Target, a putative anti-sigma regulatory factor and serine/threonine protein kinase from Desulfococcus (possibly one domain of it): MGRHQTGFQLRNDLSELETLRTELERFKVKADIPEKTLLEINLILDELFTNIVSCGYRDGEEHWVKITLCRERDVLTLCVRDDGVPFNPTELPEPDRCCPMEERRIGGMGILLIRRLTDEMTYHRTDTDNVVTLRKNLPQPIRT

Starting design, a 64-residue minibinder: NFFFDYIYLQLLKQLLLILLNSSNTEAMKKAYDMYRKVKVRLIRKRFRSRKKKSEEEIFEIIEE

The two are predicted to dock like this:
Amino acid sequence: MGRHQTGFQLRNDLSELETLRTELERFKVKADIPEKTLLEINLILDELFTNIVSCGYRDGEEHWVKITLCRERDVLTLCVRDDGVPFNPTELPEPDRCCPMEERRIGGMGILLIRRLTDEMTYHRTDTDNVVTLRKNLPQPIRT
Amino acid sequence: NFFFDYIYLQLLKQLLLILLNSSNTEAMKKAYDMYRKVKVRLIRKRFRSRKKKSEEEIFEIIEE
Repeated sequence: MGRHQTGFQLRNDLSELETLRTELERFKVKADIPEKTLLEINLILDELFTNIVSCGYRDGEEHWVKITLCRERDVLTLCVRDDGVPFNPTELPEPDRCCPMEERRIGGMGILLIRRLTDEMTYHRTDTDNVVTLRKNLPQPIRT
Repeated sequence: NFFFDYIYLQLLKQLLLILLNSSNTEAMKKAYDMYRKVKVRLIRKRFRSRKKKSEEEIFEIIEE
């Protein structure tokens, strides 16, 4: 398989989790992603997206989260970009100071889960956007 | 309630971590679906709580 890429946008609303599932299923077929790998990717992106929706915006306005997936050979690269408040998921969680502890940690699996499921996670902030990049090696089929 | 759902979410997280090391994809999918439902329910409860607090703060400002 060569190089396969897709990109899409999700509104900052929890109803978009179904759109995310649908887009991932399309990418699975296009890029020949194993079923278990797709479940892991869905879990990773659900965690990142729900944290952005839950914590990233206070203005009540419509915002968009941009997601790119690319498979090249056996390496999968995911990129998640949002225009919310600065938040680096690779560091210790910085809960919203205004929120009760239980609300701060609803996403709970956070960085520990994502680090277990990926081979690399990097973060940078532009003037306006958080950008998270993840790399995941795909399992090799056993031959012989 | 909030506390029960929060504890339930933590238990589902531990189950998922165990299942990620297994070959049982069907069990993993079932656990993930429940985790997702509970997490969405908790986040929606957070939004309702934040909206109620904001409305109380506005009411206090108006009375001044």

The site is largely helical. The binder's first helix lies along the target's Ile106, Met109, Leu113 and Leu117, while its second crosses a surface where Leu39 and Leu43 adjoin acidic Asp46 and Glu47. All structures and outcomes here come from computer prediction, with nothing measured at the bench. Substituted residues are always the binder's, and the partners they contact are the target's.

## Mutant 1

Q: What happens when the second helix takes Tyr32 to Thr, Arg36 to Lys and Lys39 to Arg?

A: The result is a predicted loss against the starting design. Tyr32 hydrogen-bonds to target Asn42 and Asp46 and covers Leu43, whereas Thr only grazes the surface. Lys36 and Arg39 preserve the salt bridges to Asp46 and Glu47, though position 36 leaves target Leu17. Losing the ring may matter, but no substitution is isolated.

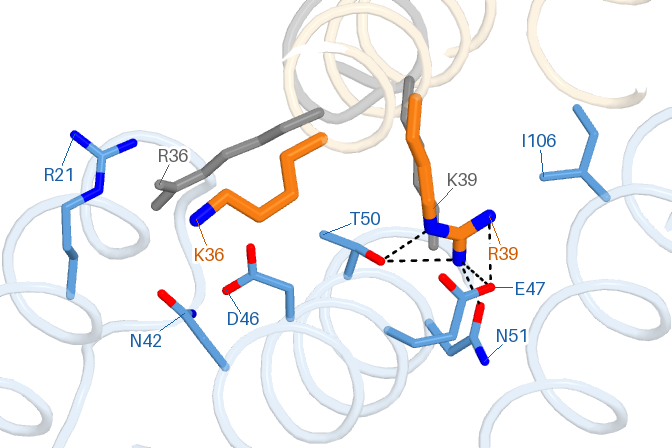
Lys39 to Arg and Arg36 to Lys near target Asp46 and Glu47, with old side chains gray, new ones orange and target residues blue. Here and below, any dashes link polar atoms that lie close in one sampled model; a bond that most other predictions lack is treated as absent in the text.

## Mutant 2

Q: How does Leu20 to Ile, in the first helix, compare?

A: The score is essentially unchanged, so the starting design stays. Either hydrophobic side chain rests against target Leu117. A backbone hydrogen bond to Lys36 disappears, as does binder Leu9's contact with Ile106, at no evident cost.

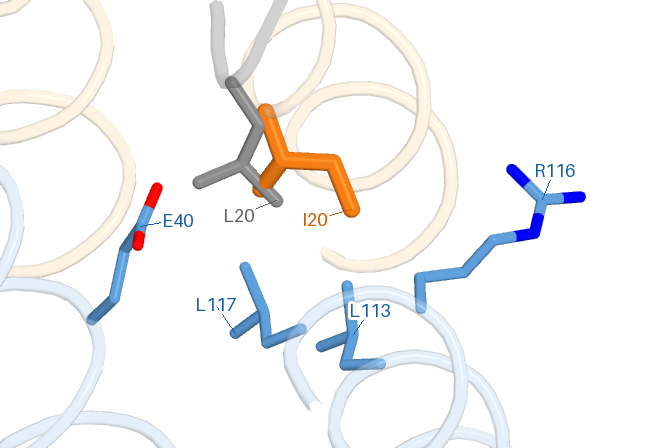
Leu20 to Ile beside target Leu113 and Leu117.

## Mutant 3

Q: What follows from Leu12 to Phe in the first helix, with Asp33 to Ala and Lys39 to Asn in the second?

A: This mutant is inferior by the score. It cannot be placed reliably, so its contacts are unknown. Leu12 has no lasting partner, but Asp33 and Lys39 form salt bridges with target Arg21 and Glu47. Removing both charges may explain the loss.

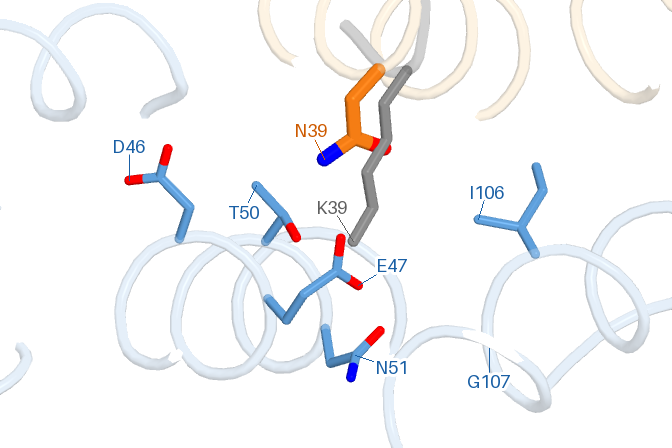
Lys39 to Asn near target Glu47 and Thr50.

## Mutant 4

Q: How does the second helix fare with Arg36 to Asp, Val40 to Ala and Ile43 to Leu?

A: A large loss is predicted, and the binder's position becomes uncertain. Arg36 pairs with target Asp46, so an acid here plausibly trades attraction for repulsion. The other substitutions alter Val40's faint contact with Leu14 and Leu17, and Ile43's fit against Leu14 and Thr50.

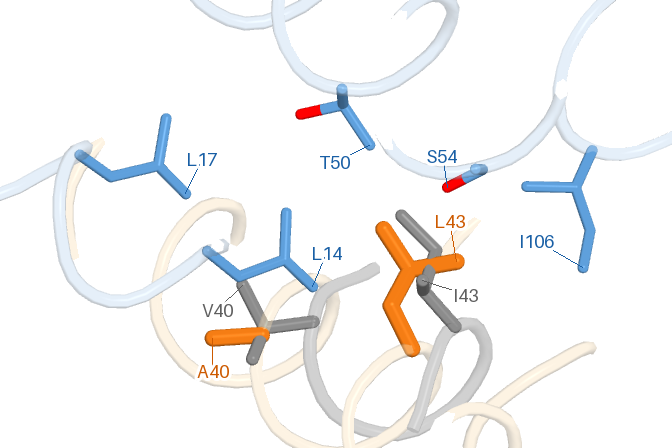
Ile43 to Leu and Val40 to Ala near target Leu14, Leu17 and Thr50.

## Mutant 5

Q: What comes of Lys13 to His in the first helix, plus Tyr32 to Phe and Asp33 to Glu in the second?

A: This is a predicted gain, and it becomes the running best. Lys13 simply lies against target Met109, while His also hydrogen-bonds to its backbone and reaches Leu113. Binder Leu9 and Gln10 join in around Met109. Phe32 gives up tyrosine's hydrogen bonds but covers Asn42, Leu43 and Asp46, and Glu33 drops the salt bridge to Arg21. Fuller hydrophobic coverage may outweigh those polar contacts, though the credit cannot be divided.

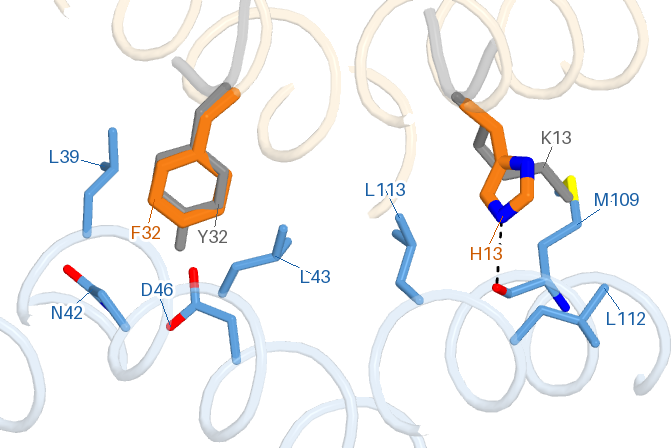
Tyr32 to Phe and Lys13 to His near target Leu43, Met109 and Leu113.

## Mutant 6

Q: What does Lys39 to Gln do on its own?

A: It is inferior by the score. Gln hydrogen-bonds to target Glu47 and Thr50, but lacks lysine's salt bridge to Glu47 and its contact with Ile106. Binder Leu9 and Tyr35 also slip off Met109 and Leu113. Hydrogen bonding alone apparently cannot replace a positive charge on a long, slender chain.

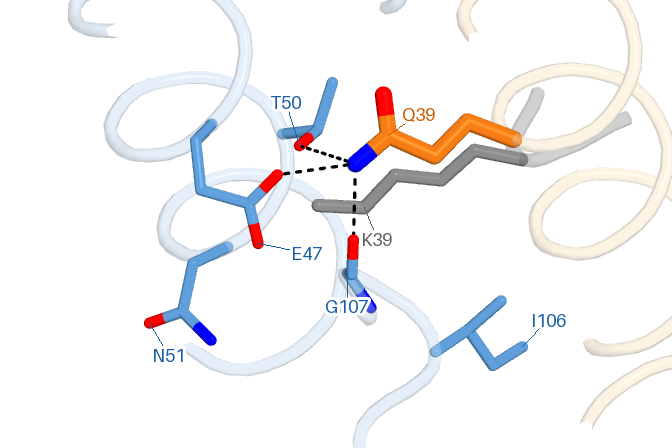
Lys39 to Gln among target Glu47, Thr50 and Ile106.

## Mutant 7

Q: What is the effect of Arg46 to Ala, late in the second helix?

A: The prediction holds level, and the running best stands. Ala touches target Glu103 just as Arg does, and binder Tyr6 picks up Met109. Arginine makes no salt bridge here, which may be why its length and charge are dispensable.

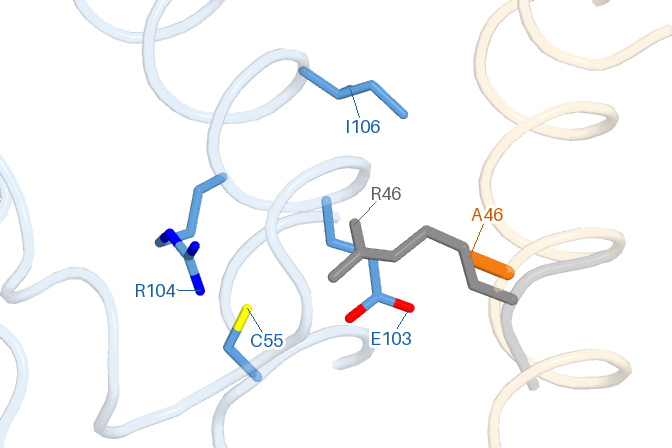
Arg46 to Ala near target Glu103 and Ile106.

## Mutant 8

Q: How do Glu33 to His, Arg44 to Gln and Phe47 to Gln affect the second helix?

A: They bring no clear change and are not kept. Position 33 has no regular partner either way, and position 44 only skims target Leu14. Gln47 loosens the ring's contact with Val53 and Ser54, suggesting that this patch contributes little.

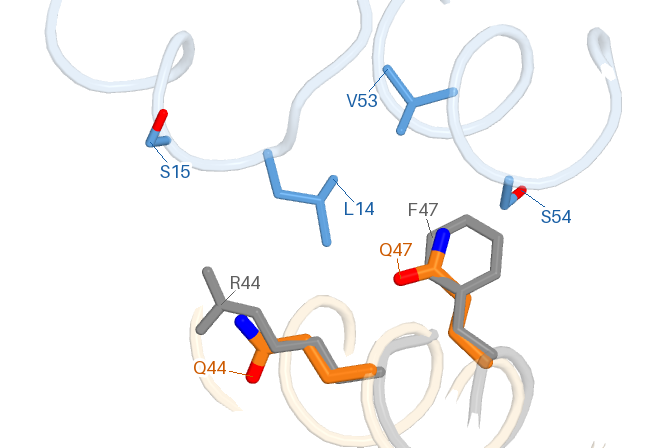
Phe47 to Gln and Arg44 to Gln near target Leu14, Val53 and Ser54.

## Mutant 9

Q: What about Lys29 to Met, Lys39 to Arg and Arg46 to Tyr, all in the second helix?

A: The mutant is far inferior by the score. Met29 retains target Leu39 but forfeits a salt bridge to Glu35, and Tyr46 leaves Glu103. Arg39 keeps the Glu47 bridge and adds a hydrogen bond to Asn51, yet loses Ile106. Shape may matter alongside charge at 39, although any of the three could be responsible.

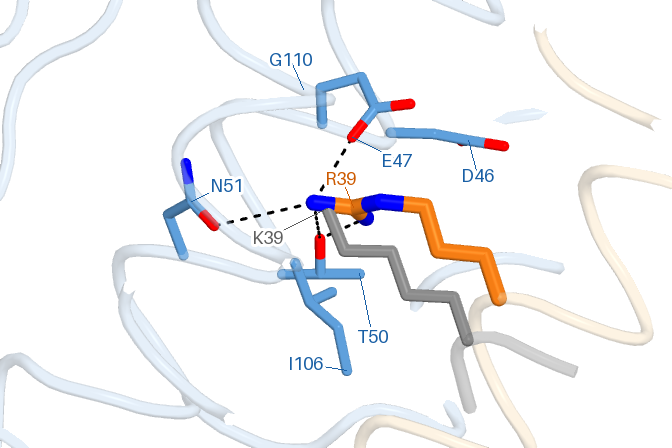
Lys39 to Arg near target Glu47, Asn51 and Ile106.

## Mutant 10

Q: Where do Met28 to Tyr, Val40 to Trp and Ile43 to Leu leave the second helix?

A: They produce a large predicted loss. Tyr28 hydrogen-bonds to the backbone of target Leu39 but abandons Lys36. Trp40 presses against Leu14, which Val only brushes, while Leu43 keeps Thr50 and loses Leu14 and Ser54. Binder Ser22 and Tyr35 lose contacts too, so the added bulk may disturb the wider fit.

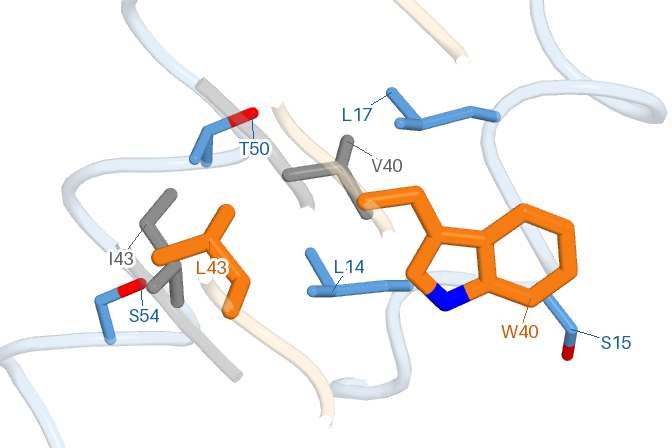
Ile43 to Leu and Val40 to Trp near target Leu14 and Thr50.

## Mutant 11

Q: What results from Leu20 to Asp in the first helix, with Met28 to Tyr and Tyr35 to His in the second?

A: It ties with the running best, which stays. Asp20 exchanges target Leu117 and Lys36 for a salt bridge to Arg116, and Tyr28 again bonds to Leu39's backbone. His35 keeps the Glu47 hydrogen bond but leaves Leu113. The binder shifts, bringing its Tyr8 to Glu47 and weakening its hold on Met109, so new contacts may offset lost ones.

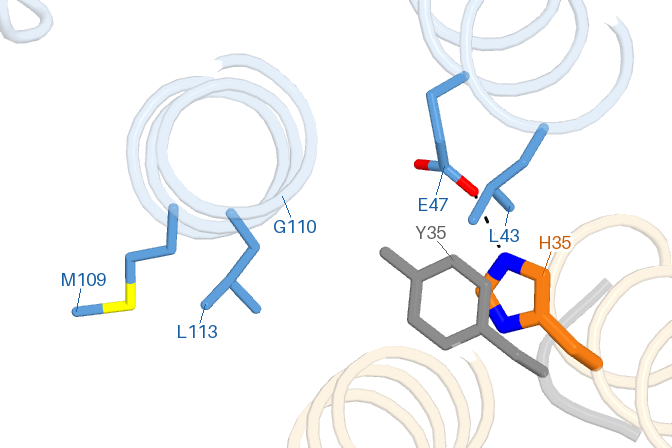
Tyr35 to His near target Glu47 and Leu113.

## Mutant 12

Q: How does the design respond to Lys39 to Tyr, Leu42 to Ile and Arg46 to Tyr in its second helix?

A: The predicted loss is large, with no dependable placement on the target. Tyr39 cannot reproduce lysine's salt bridge to Glu47, a likely contributor. Leu42's slight contact with Ile106 and Arg46's with Glu103 are modest, but the new shapes could also interfere.

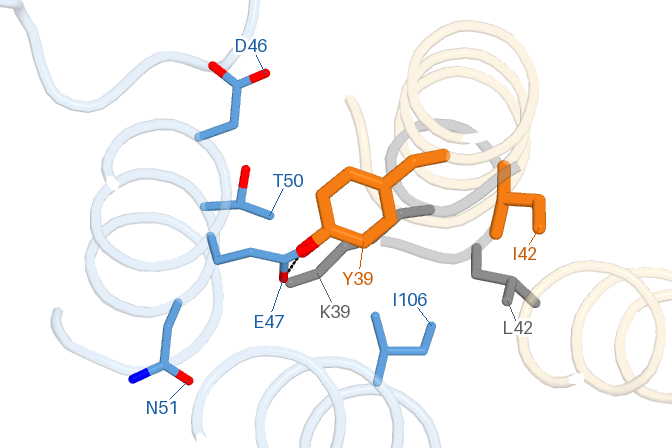
Lys39 to Tyr and Leu42 to Ile near target Glu47 and Ile106.

## Mutant 13

Q: What happens with Leu9 to Glu in the first helix, and Thr25 to Val and Arg36 to Asn in the second?

A: The score marks this mutant as inferior. Glu9 withdraws from target Ile106 and Met109, a hydrophobic patch ill suited to a charge, and neighboring binder residues lose contacts there. Asn36 reduces the Asp46 salt bridge to a hydrogen bond and leaves target Leu17. Either could account for the loss, while position 25 stays peripheral.

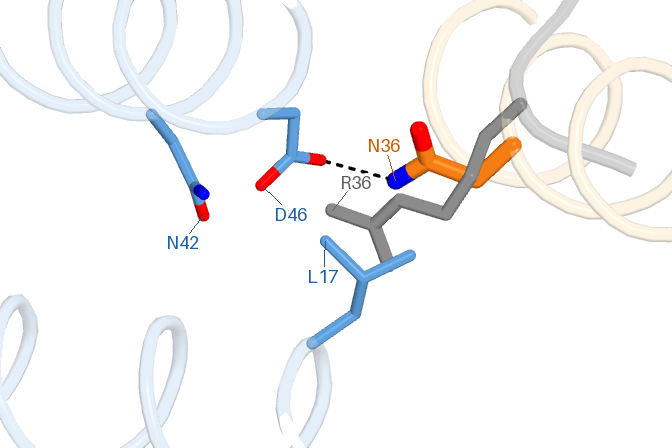
Arg36 to Asn near target Leu17, Asn42 and Asp46.

## Mutant 14

Q: How does Leu20 to Ile fare now that the binder carries His13, Phe32 and Glu33?

A: This time it yields a predicted gain and becomes the running best. Ile retains both target Leu117 and the backbone hydrogen bond to Lys36, which it loses in mutant 2. Binder Thr25 also settles against Lys36, while Lys29's salt bridge to Glu35 goes. These contacts do not clearly explain the gain, but a substitution's value evidently can depend on the surrounding sequence.

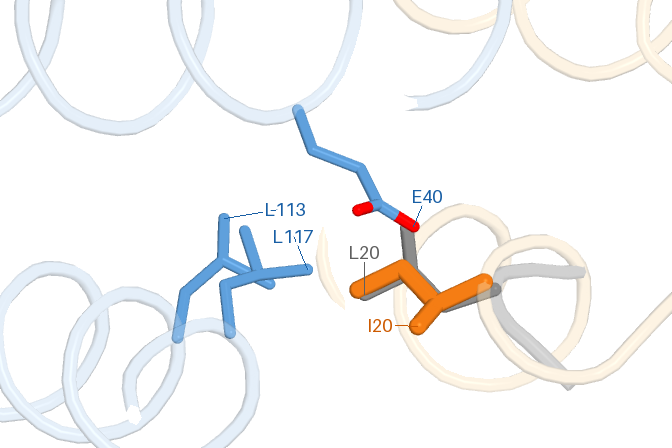
Leu20 to Ile near target Glu40, Leu113 and Leu117.

## Mutant 15

Q: What is the outcome of Tyr6 to Met in the first helix, with Arg46 to Ser and Phe47 to Met in the second?

A: The mutant is superior by the score, and all three are carried forward. Met6 adds target Arg105 to tyrosine's Ile106 contact. Ser46 hydrogen-bonds to Glu103, where Arg by now has no stable partner, and position 47 moves from Val53 to Ser54. Binder Ile43 swaps Thr50 for Ile106, and Lys39 loses its Thr50 hydrogen bond. Smaller or more pliable side chains may fit better around Glu103 and Ile106, though none is tested alone.

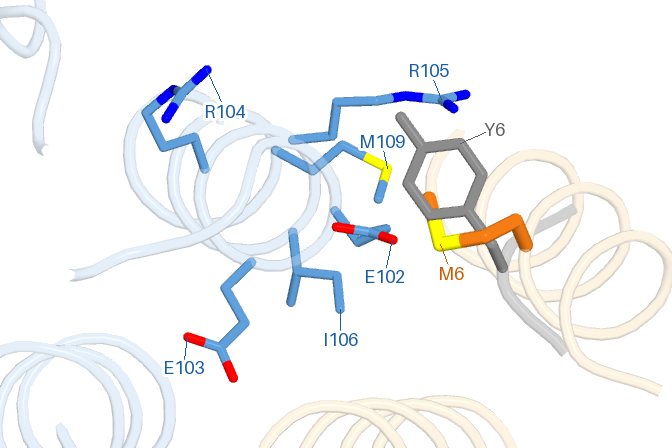
Tyr6 to Met near target Arg105 and Ile106.

## Mutant 16

Q: What do Phe2 to Lys and His13 to Met in the first helix, and Arg44 to Asp in the second, do together?

A: A loss is predicted, even though Lys2 turns a contact with target Glu102 into a salt bridge. Met13 still covers Met109 and Leu113 but loses the backbone hydrogen bond. Asp44 retreats from Leu14, and binder Ile43 leaves Ile106. The contacts do not single out a cause.

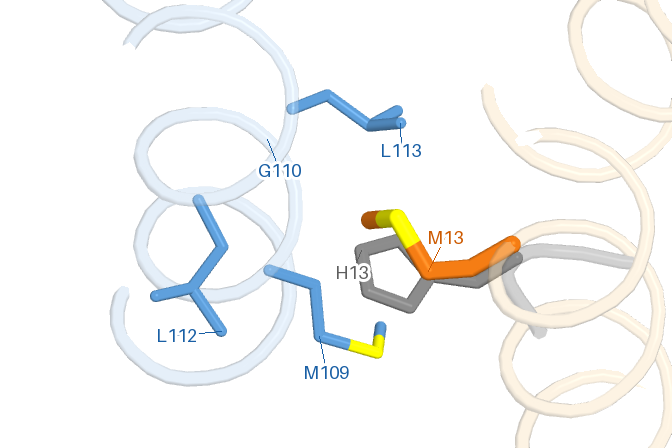
His13 to Met near target Met109 and Leu113.

## Mutant 17

Q: How do Thr25 to Trp, Arg36 to Ser and Lys39 to His compare in the second helix?

A: By the score, they are greatly inferior. Trp25 meets target Glu35 and Lys36 just as Thr does. Ser36 hardly reaches Asp46, and His39 retains only a hydrogen bond to Glu47. Losing both salt bridges to this acidic pair is the likeliest explanation.

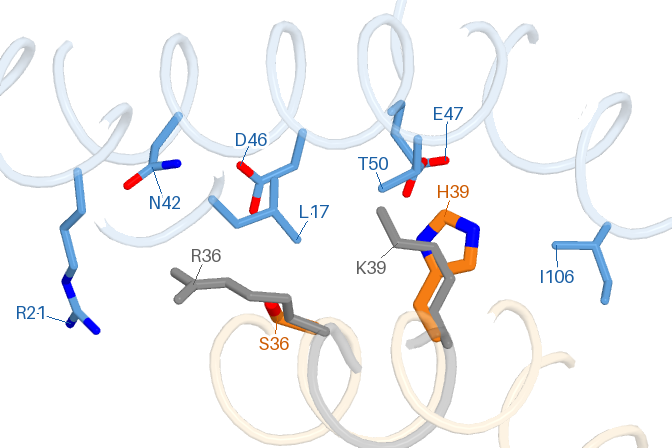
Lys39 to His and Arg36 to Ser near target Asp46 and Glu47.

## Mutant 18

Q: What follows from His13 to Gly in the first helix, with Thr25 to Val and Lys29 to Arg in the second?

A: Neither gain nor loss emerges, so the running best remains. Gly13 gives up most contact with target Met109 and Leu113, including the hydrogen bond, while Val25 keeps threonine's partners. Arg29 trades Leu39 for a salt bridge to Glu35, and binder Tyr35 reaches Met109. These may compensate, but His13 is evidently not indispensable.

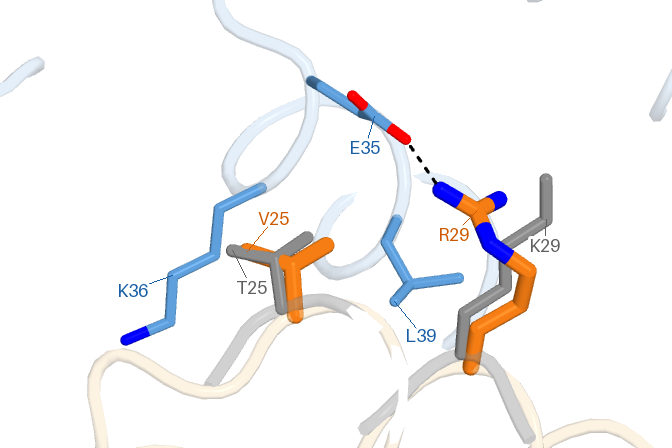
Thr25 to Val and Lys29 to Arg near target Glu35, Lys36 and Leu39.

## Mutant 19

Q: What does Ile43 to Leu do alone in the second helix?

A: It scores about even and is not adopted. Leu keeps target Ile106 and exchanges Leu14 for Thr50 and Glu103. Both hydrophobic shapes seem acceptable, which suggests that the losses in mutants 4 and 10 owe more to their other substitutions.

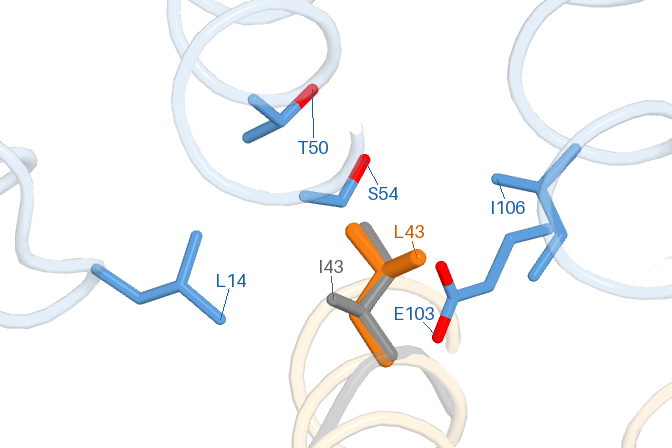
Ile43 to Leu among target Leu14, Thr50, Glu103 and Ile106.

## What the target favors

The best design overall is mutant 15, which includes the substitutions of mutants 5 and 14. It is far superior to the start by the score, and its interface is predicted with confidence.

Final sequence: NFFFDMIYLQLLHQLLLILINSSNTEAMKKAFEMYRKVKVRLIRKSMRSRKKKSEEEIFEIIEE

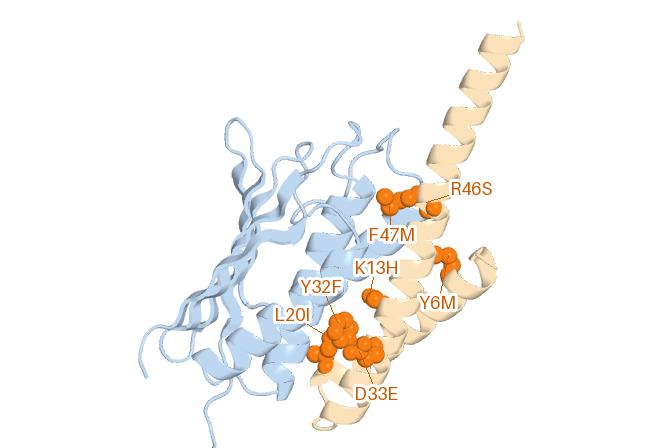
The whole final complex, with the target pale blue, the binder pale orange and side chains that differ from the start as orange spheres.

The predictions favor binder Arg36 and Lys39 opposite the target's Asp46 and Glu47. Every mutant altering either loses ground, even with the charge conserved, although only Lys39 to Gln is tested alone. Beside them, they favor an aromatic ring at 32 over target Leu43, with no need for a hydroxyl, while Tyr35 supplies another hydrogen bond to Glu47.

Along the target's stretch from Ile106 to Leu117, the favored binder presents hydrophobic Met6, Leu9, Leu16, Leu17 and Ile20, with His13 a useful-looking but replaceable partner for Met109. Position 43 takes Ile or Leu, a small residue suffices at 46, and positions 33 and 47 appear permissive.

The predictions argue against removing or reversing the charges at 36 and 39. More tentatively, since these appear only in combinations, they disfavor an acid at 9, Thr at 32, Trp at 40 and Tyr at 46.